User: The target is a histidine phosphatase family protein from Gammaproteobacteria, possibly a single domain: MSEIKLIFIRHGEAENAWGHHADPGLSEKGLSQAKNLINHKNLSNLEDYCFISSPKSRAKETAIPLARKFKKNIVYDETFIEIPSVNVPLNKKQSWLKKILSTKKDALPKNIKSWSDEIMNKLININNHSVIFTHFMVMNSVVSNLSESETLLCFYPDYTSILEIVISDKKIKSFSLEDGKKTYINL
The starting design is a 68-residue minibinder: MTGISGRYDDGERLTLTDLDTGTTYVITLDPDDPESVAAFRRARRMPVRDLLRAFAAGVFARFVREVQ

Structure prediction before any mutation:
């Protein structure tokens, strides 16, 4: 009862966003990745779990197959949206991200630090086992904070990969993650 | 893909397990040994994927207990 398990799932591969599409959903491959979660051995016993998702379409669509299997409503929470880049021109977002990832955490912009702090504050106040559908840098922020890592980038979560953490007494006690290869980060 | 699990115990002990091999690495802070303090702090500041690699390469060998 005092221990809370949180399972973070990175959204599946997003559709290629040509032009001005602000919030693309999943590609055909991403939809297949989302459906495959139904059979994941580590996601077989979620009857007592709350389902939480970033409100971005790619995370929402990733959550749907598993939520239907367990007959769960999905709660949308803006806390779990990808690292903020709203003031960065569209054509400069990827180079901006490279700079952010190479910057030590204590030198990051204040809005990025606040985004990371709000994620951690949300997590320690969740009172129910939860599955959280989210993004690459959110999962890295969680791992970076539970250690005292110098940088945000700590591992490469693949599409639909899983980060599990155990929280007790408002502290992260342990984690389990899957480190993969570099993939595109949707901003 | 590499599975990694870990536990960070109150700033005194860090445990990291390579889930593919089953090998567990334990580094424990000895506050009376400045080199232990430096090694522990360096380990805490590393990205998790890099830390597992460093443990396997023996970077922290003097300070790490390995359990299969």
């Amino acid at each position: 009862m005092s221990e809370i398990k949180l399972i973070f799932i990175r959204h599946g591969e997003a559709e290629n966003a040509w032009g001005h599409h602000a919030d693309p959903g999943l590609s055909e491959k991403g939809l297949s990745q989302a459906k495959n979660l139904i059979n994941h051995k580590n996601l077989s016993n979620l009857e007592d779990y709350c389902f939480i998702s970033s409100p971005k379409s790619r995370a929402k669509e990733t959550a749907i197959p598993l939520a239907r299997k367990f007959k769960k409503n999905i709660v949308y929470d803006e806390t779990f949206i990808e690292i903020p880049s709203v003031n960065v021109p569209l054509n400069k977002k990827q180079s901006w991200l490279k700079k952010i990832l190479s910057t030590k955490k204590d030198a990051l912009p204040k809005n990025i630090k606040s985004w990371s702090d709000e994620i951690m504050n949300k997590l320690i106040n969740i009172n129910n086992h939860s599955v959280i559908f989210t993004h690459f840098m959110v999962m890295n922020s969680v791992v970076s904070n539970l250690s005292e890592s110098e940088t945000l980038l700590c591992f490469y979560p693949d599409y639909t990969s899983i980060l599990e953490i155990v929280i007790s007494d408002k502290k992260i006690k342990s984690f389990s993650l899957e480190d993969g290869k570099k993939t595109y980060i949707n901003l | 893909m590499t599975g990694i699990s870990g536990r960070y115990d109150d700033g005194e002990r860090l445990t990291l397990t390579d889930l593919d091999t089953g090998t567990t690495y334990v580094i424990t802070l000895d506050p009376d040994d400045p080199e232990s303090v430096a090694a522990f702090r360096r380990a805490r500041r590393m990205p998790v994927r890099d830390l597992l690699r460093a443990f396997a390469a023996g970077v922290f060998a003097r300070f790490v207990r390995e359990v299969q």
Where does it sit?

Expert: The binder's first strand pairs with the target strand running from Ile172 to Asp179. Its helices and the loop between them meet the target around Glu148, Glu150 and Cys154 to Tyr156. Every structure here is computed, and every effect rests on a prediction of the interface rather than a measurement.

User: Would the Met46His candidate bind more weakly than the starting design, or more strongly?

Expert: Much more weakly, the prediction says. Binder Met46, in the loop between the helices, only grazes target Ser149, and histidine merely brushes Ser147 and Ser149. Such faint contacts don't explain the drop. Methionine stays.

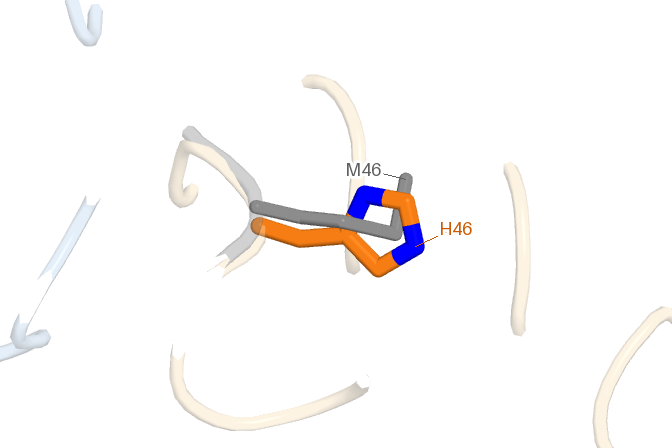
Met46His, with the old side chain gray and the new one orange; target residues, blue in the close-ups, are too distant to appear here. Only one of the repeated predictions is pictured each time, with dashes for its possible hydrogen bonds; a bond that most other predictions lack is treated as absent in the text.

User: Is Leu14Ile harmful or helpful?

Expert: Helpful, apparently, and this candidate becomes the running best. Position 14 lies on the binder's second strand, where neither residue keeps up a contact with the target. Isoleucine's branched side chain generally suits strands, so it may steady the fold, though that is an inference.

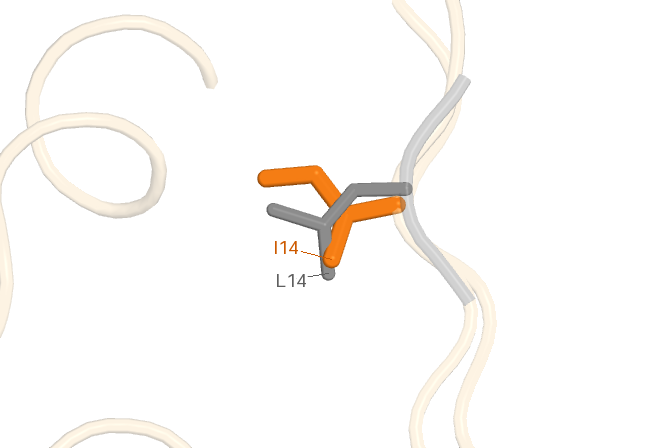
Leu14Ile, with no target residue near enough to draw.

User: Does Arg49Leu hurt binding?

Expert: Yes, it badly hurts predicted binding, so arginine stays. From the binder's second helix, Arg49 lies against target Cys154, Phe155 and Tyr156, forms a salt bridge with Asp179, and hydrogen-bonds to the backbones of Cys154 and Gly180. Leucine only rests against Asp179, and binder Met1 also loses touch with Gly180. This patch seems to need arginine's reach and positive charge.

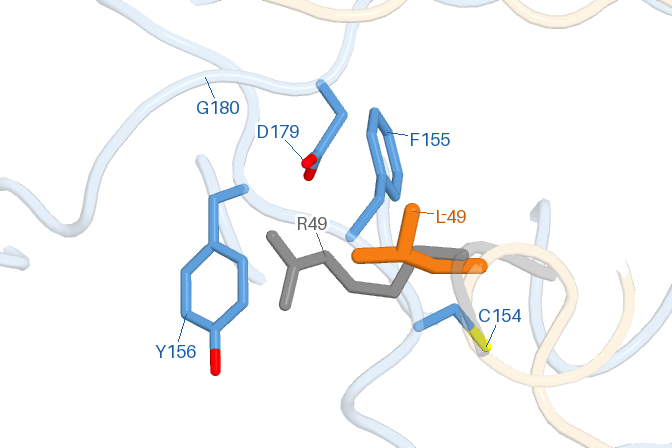
Arg49Leu beside target Cys154, Phe155, Tyr156, Asp179 and Gly180.

User: Is Leu16Arg an upgrade over the running best?

Expert: No, it's a large predicted downgrade and is set aside. Leu16, on the binder's second strand, nestles against target Phe175. With arginine the binder cannot be placed reliably, so its new contacts are unknown. A charge probably fits poorly in this hydrophobic spot.

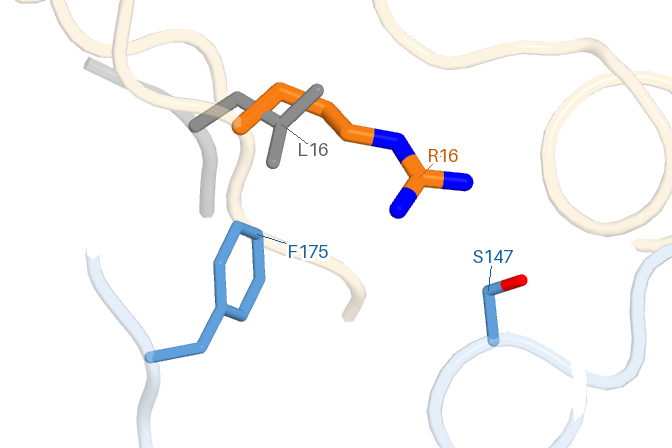
Leu16Arg laid onto the earlier design's pose, with target Ser147 and Phe175.

User: Would Glu66Arg weaken binding or strengthen it?

Expert: Probably neither; the predictions are roughly equal, and Glu66 stays. Neither residue holds a lasting target contact from the binder's fourth strand, which may be why reversing the charge matters little. Elsewhere, binder Met1 leaves target Gly180 and binder Arg44 loses its hydrogen bond to target Ser147, at no evident cost.

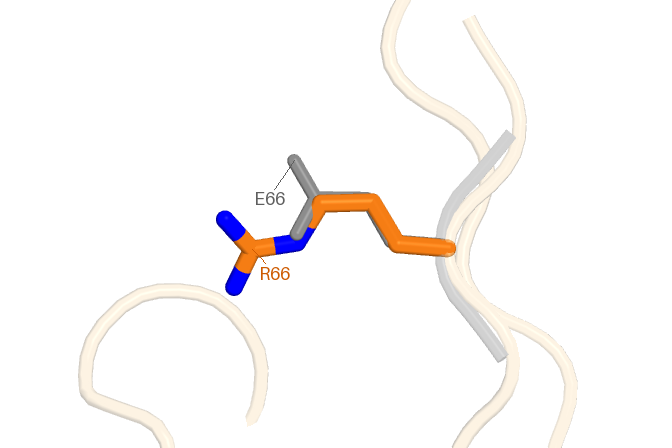
Glu66Arg, with no target residue within drawing distance.

User: Is Arg44Asn harmful or helpful?

Expert: Helpful, by the prediction, so it joins the running best. Arg44, on the binder's first helix, forms a salt bridge with target Glu148 and hydrogen-bonds to the backbones of Leu146 and Ser147. Asn44 instead uses its own backbone to bond with Ser147 and the backbone of Glu148. The salt bridge goes, as does binder Met1's contact with target Gly180. A compact residue may simply settle better against the end of this target helix.

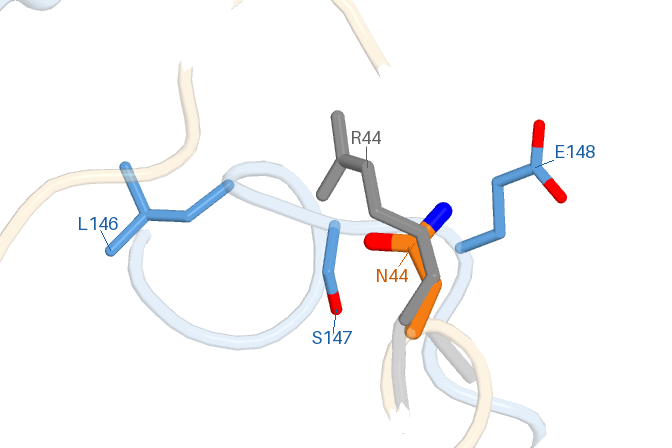
Arg44Asn beside target Leu146, Ser147 and Glu148.

User: Does Asp10Ile hurt binding?

Expert: No, it is predicted to help, and it is carried forward. Binder Asp10, in the loop after the first strand, hardly reaches target Lys171. Ile10 lies against target Leu146 and Ile172 through Phe175, and pairs backbones with Lys173. The pose shifts too: binder Ile4 takes over from Thr2 in bonding to target Asp179, leaving Phe175 and meeting Lys181, while binder Met1 leaves target Glu178. Removing a charge plausibly lets the loop approach this partly hydrophobic surface.

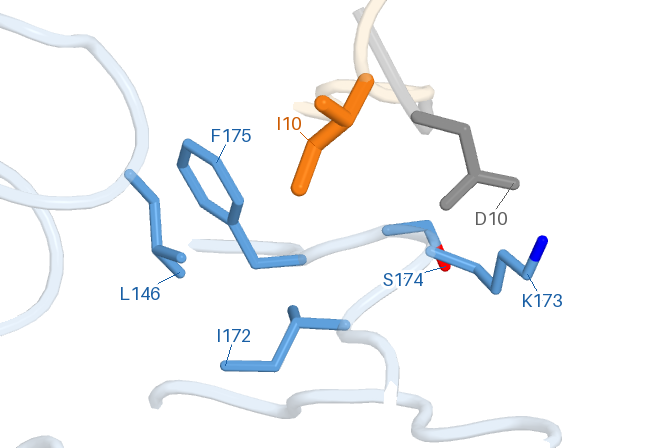
Asp10Ile, with the old binder laid onto the new pose beside target Leu146 and Ile172 through Phe175.

User: Is Val48Phe an upgrade over the running best?

Expert: No, it's a steep downgrade in predicted binding, so valine stays. Val48, on the binder's second helix, fits against target Phe155 and Leu177 and shares a backbone hydrogen bond with Cys154. Phenylalanine keeps that bond and Leu177, but trades Phe155 for Val143 and Asp179. Target Lys181 also loses its contact with binder Ile4 and its salt bridge with binder Asp18. The rigid ring is probably too bulky here.

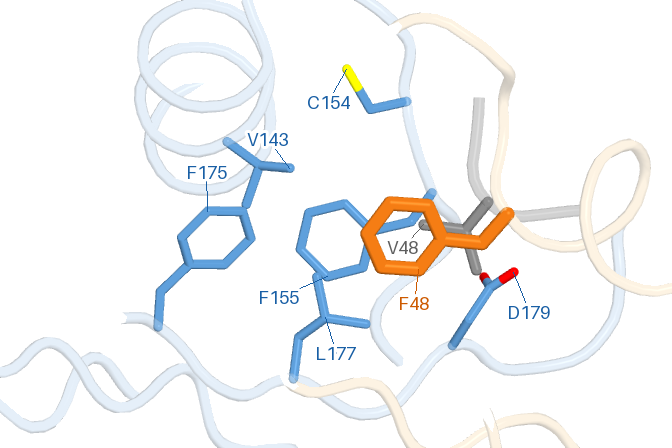
Val48Phe among target Val143, Cys154, Phe155, Phe175, Leu177 and Asp179.

User: Would the Asn44Val candidate bind more weakly than the running best, or more strongly?

Expert: Probably neither; it is expected to bind about equally, and Asn44 remains. Both residues sit against target Ser147, but valine lacks asparagine's hydrogen bond to that residue's backbone in the current pose. The bond therefore looks dispensable, which fits the idea that compactness is what counts here.

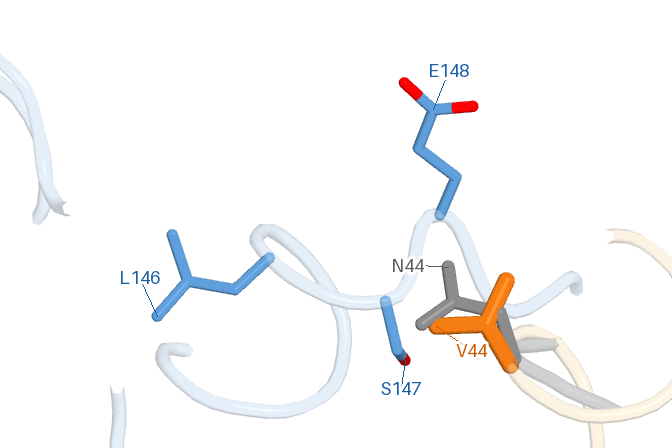
Asn44Val beside target Leu146, Ser147 and Glu148.

User: Is Ile4Arg harmful or helpful?

Expert: Very harmful, apparently, and it is dropped. Ile4, on the binder's first strand, pairs backbones with target Asp179 and leans on Asp179 and Lys181. With arginine the binder takes a different pose, in which position 4 has no consistent partner. Repulsion from Lys181, or losing a strand-favoring residue, could be responsible.

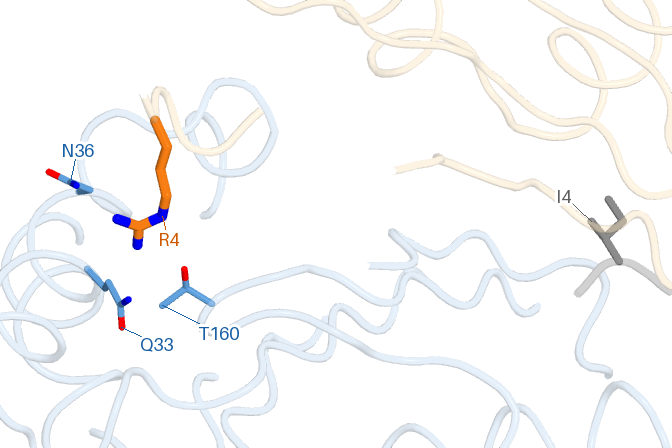
Ile4Arg, with the old binder laid onto the new pose near target Gln33, Asn36 and Thr160.

User: Does Val48Met hurt binding?

Expert: No, predicted binding is essentially unchanged, and Val48 is kept. Methionine preserves the backbone bond to target Cys154 and the packing with Phe155 and Leu177, and also reaches Asp179. Its flexible chain can presumably adapt to a space that phenylalanine's ring cannot.

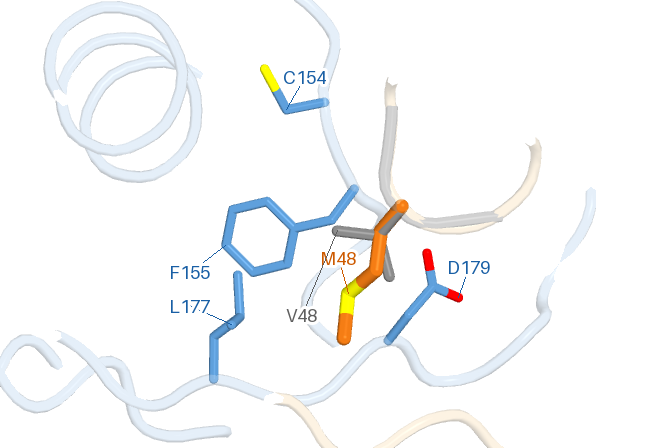
Val48Met among target Cys154, Phe155, Leu177 and Asp179.

User: Is Asp9Leu an upgrade over the running best?

Expert: No, it's a sideways move in the prediction, so Asp9 stays. At the end of the binder's first strand, either residue only skims target Lys173 and Ser174. A hydrophobic side chain seems to find little to bury itself against.

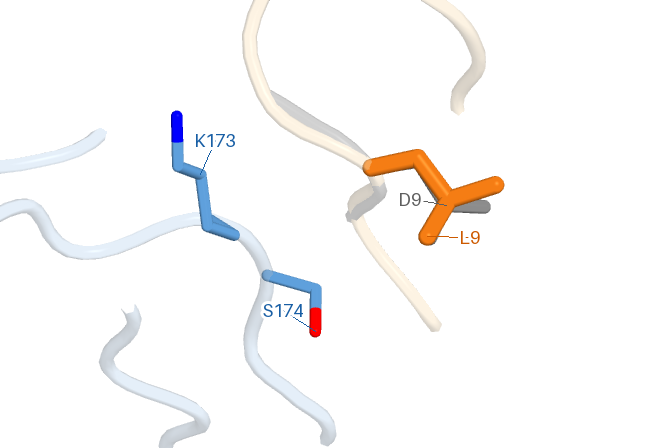
Asp9Leu beside target Lys173 and Ser174.

User: Would Ile10Ala weaken binding or strengthen it?

Expert: Probably neither; modelled binding is roughly equal, and Ile10 stays. Alanine gives up the packing with target Leu146, Ile172, Ser174 and Phe175, but still touches Lys173 and bonds to its backbone. Binder Arg7 gains a hydrogen bond to target Ser174. This suggests the earlier gain owes more to removing aspartate and pairing the backbones than to isoleucine's bulk.

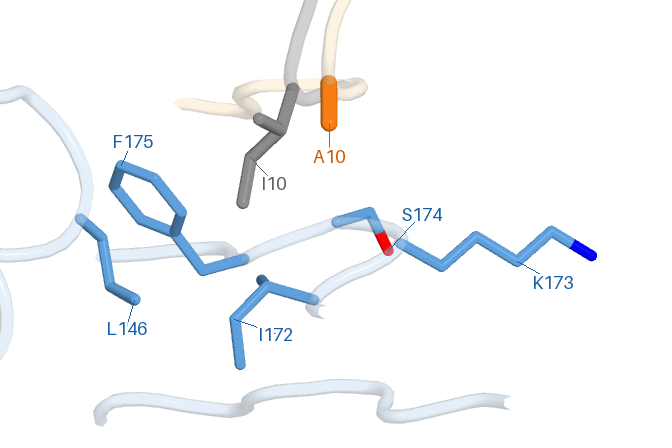
Ile10Ala beside target Leu146 and Ile172 through Phe175.

User: Is Ile10Leu harmful or helpful?

Expert: Neither, apparently, so the running best stands. Leucine retains the backbone bond with target Lys173 and contacts with Ile172, Lys173 and Phe175, though not Leu146 or Ser174. Binder Arg49 meanwhile bonds to the target backbone at Gly180 and Thr183 instead of Lys182. Position 10 seems to accept nonpolar side chains of several shapes.

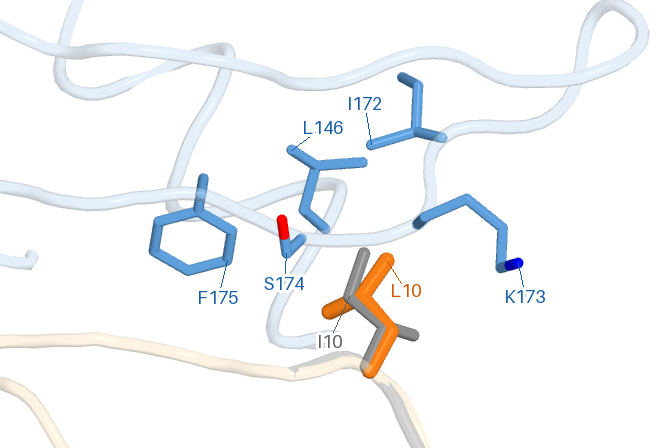
Ile10Leu beside target Leu146 and Ile172 through Phe175.

User: Does Tyr8Thr hurt binding?

Expert: Yes, predicted binding suffers greatly, and tyrosine is kept. Tyr8, on the binder's first strand, pairs backbones with target Phe175 and lies across Phe175 and Leu177. The threonine candidate yields no dependable arrangement on the target. Threonine suits strands, so the likelier problem is the missing aromatic surface.

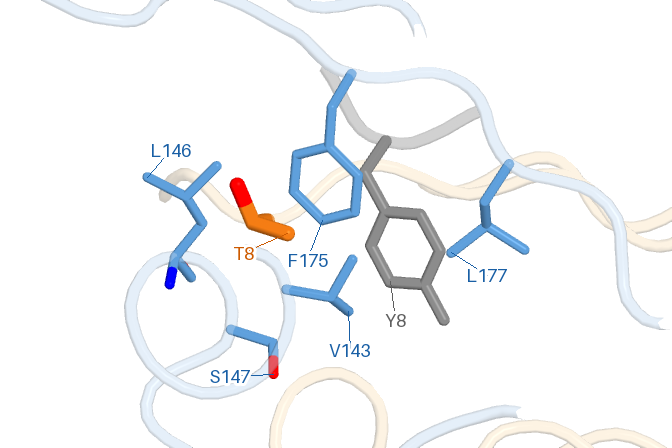
Tyr8Thr laid onto the earlier design's pose, with target Val143, Leu146, Ser147, Phe175 and Leu177.

User: Which design ranks highest overall?

Expert: The one carrying Asp10Ile+Leu14Ile+Arg44Asn, which is predicted to bind far better than the start and has a confidently modelled interface. Its sequence is: MTGISGRYDIGERITLTDLDTGTTYVITLDPDDPESVAAFRRANRMPVRDLLRAFAAGVFARFVREVQ

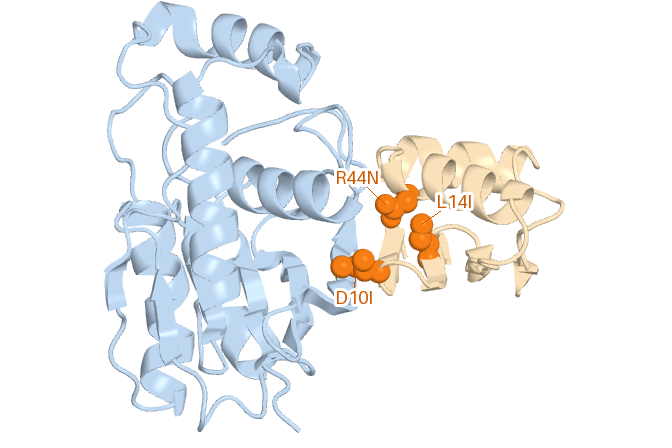
The whole final complex, with the target pale blue, the binder pale orange and the side chains that differ from the start as orange spheres.

User: What does this target want from a binder?

Expert: The predictions favor a strand paired along the target's own, with binder positions 4, 6, 8 and 10 bonded to the backbones of target Asp179, Leu177, Phe175 and Lys173. They prefer isoleucine at 4, tyrosine at 8, and a nonpolar residue at 10, where even alanine serves.

Alongside that strand, they favor valine or methionine at binder position 48, against target Phe155 and Leu177, and arginine at 49 to meet target Asp179. A compact asparagine or valine suits position 44 beside target Ser147. Binder Leu16, Ile14 and Met46 are also preferred, the latter two for reasons the contacts don't reveal. Salt bridges link binder Asp18 and Asp20 to target Lys181, and binder Arg45 to target Glu150, though no candidate isolates their worth.

In the binder, the predictions argue against arginine at 4, 16 or 44, threonine at 8, aspartate at 10, histidine at 46, phenylalanine at 48 and leucine at 49.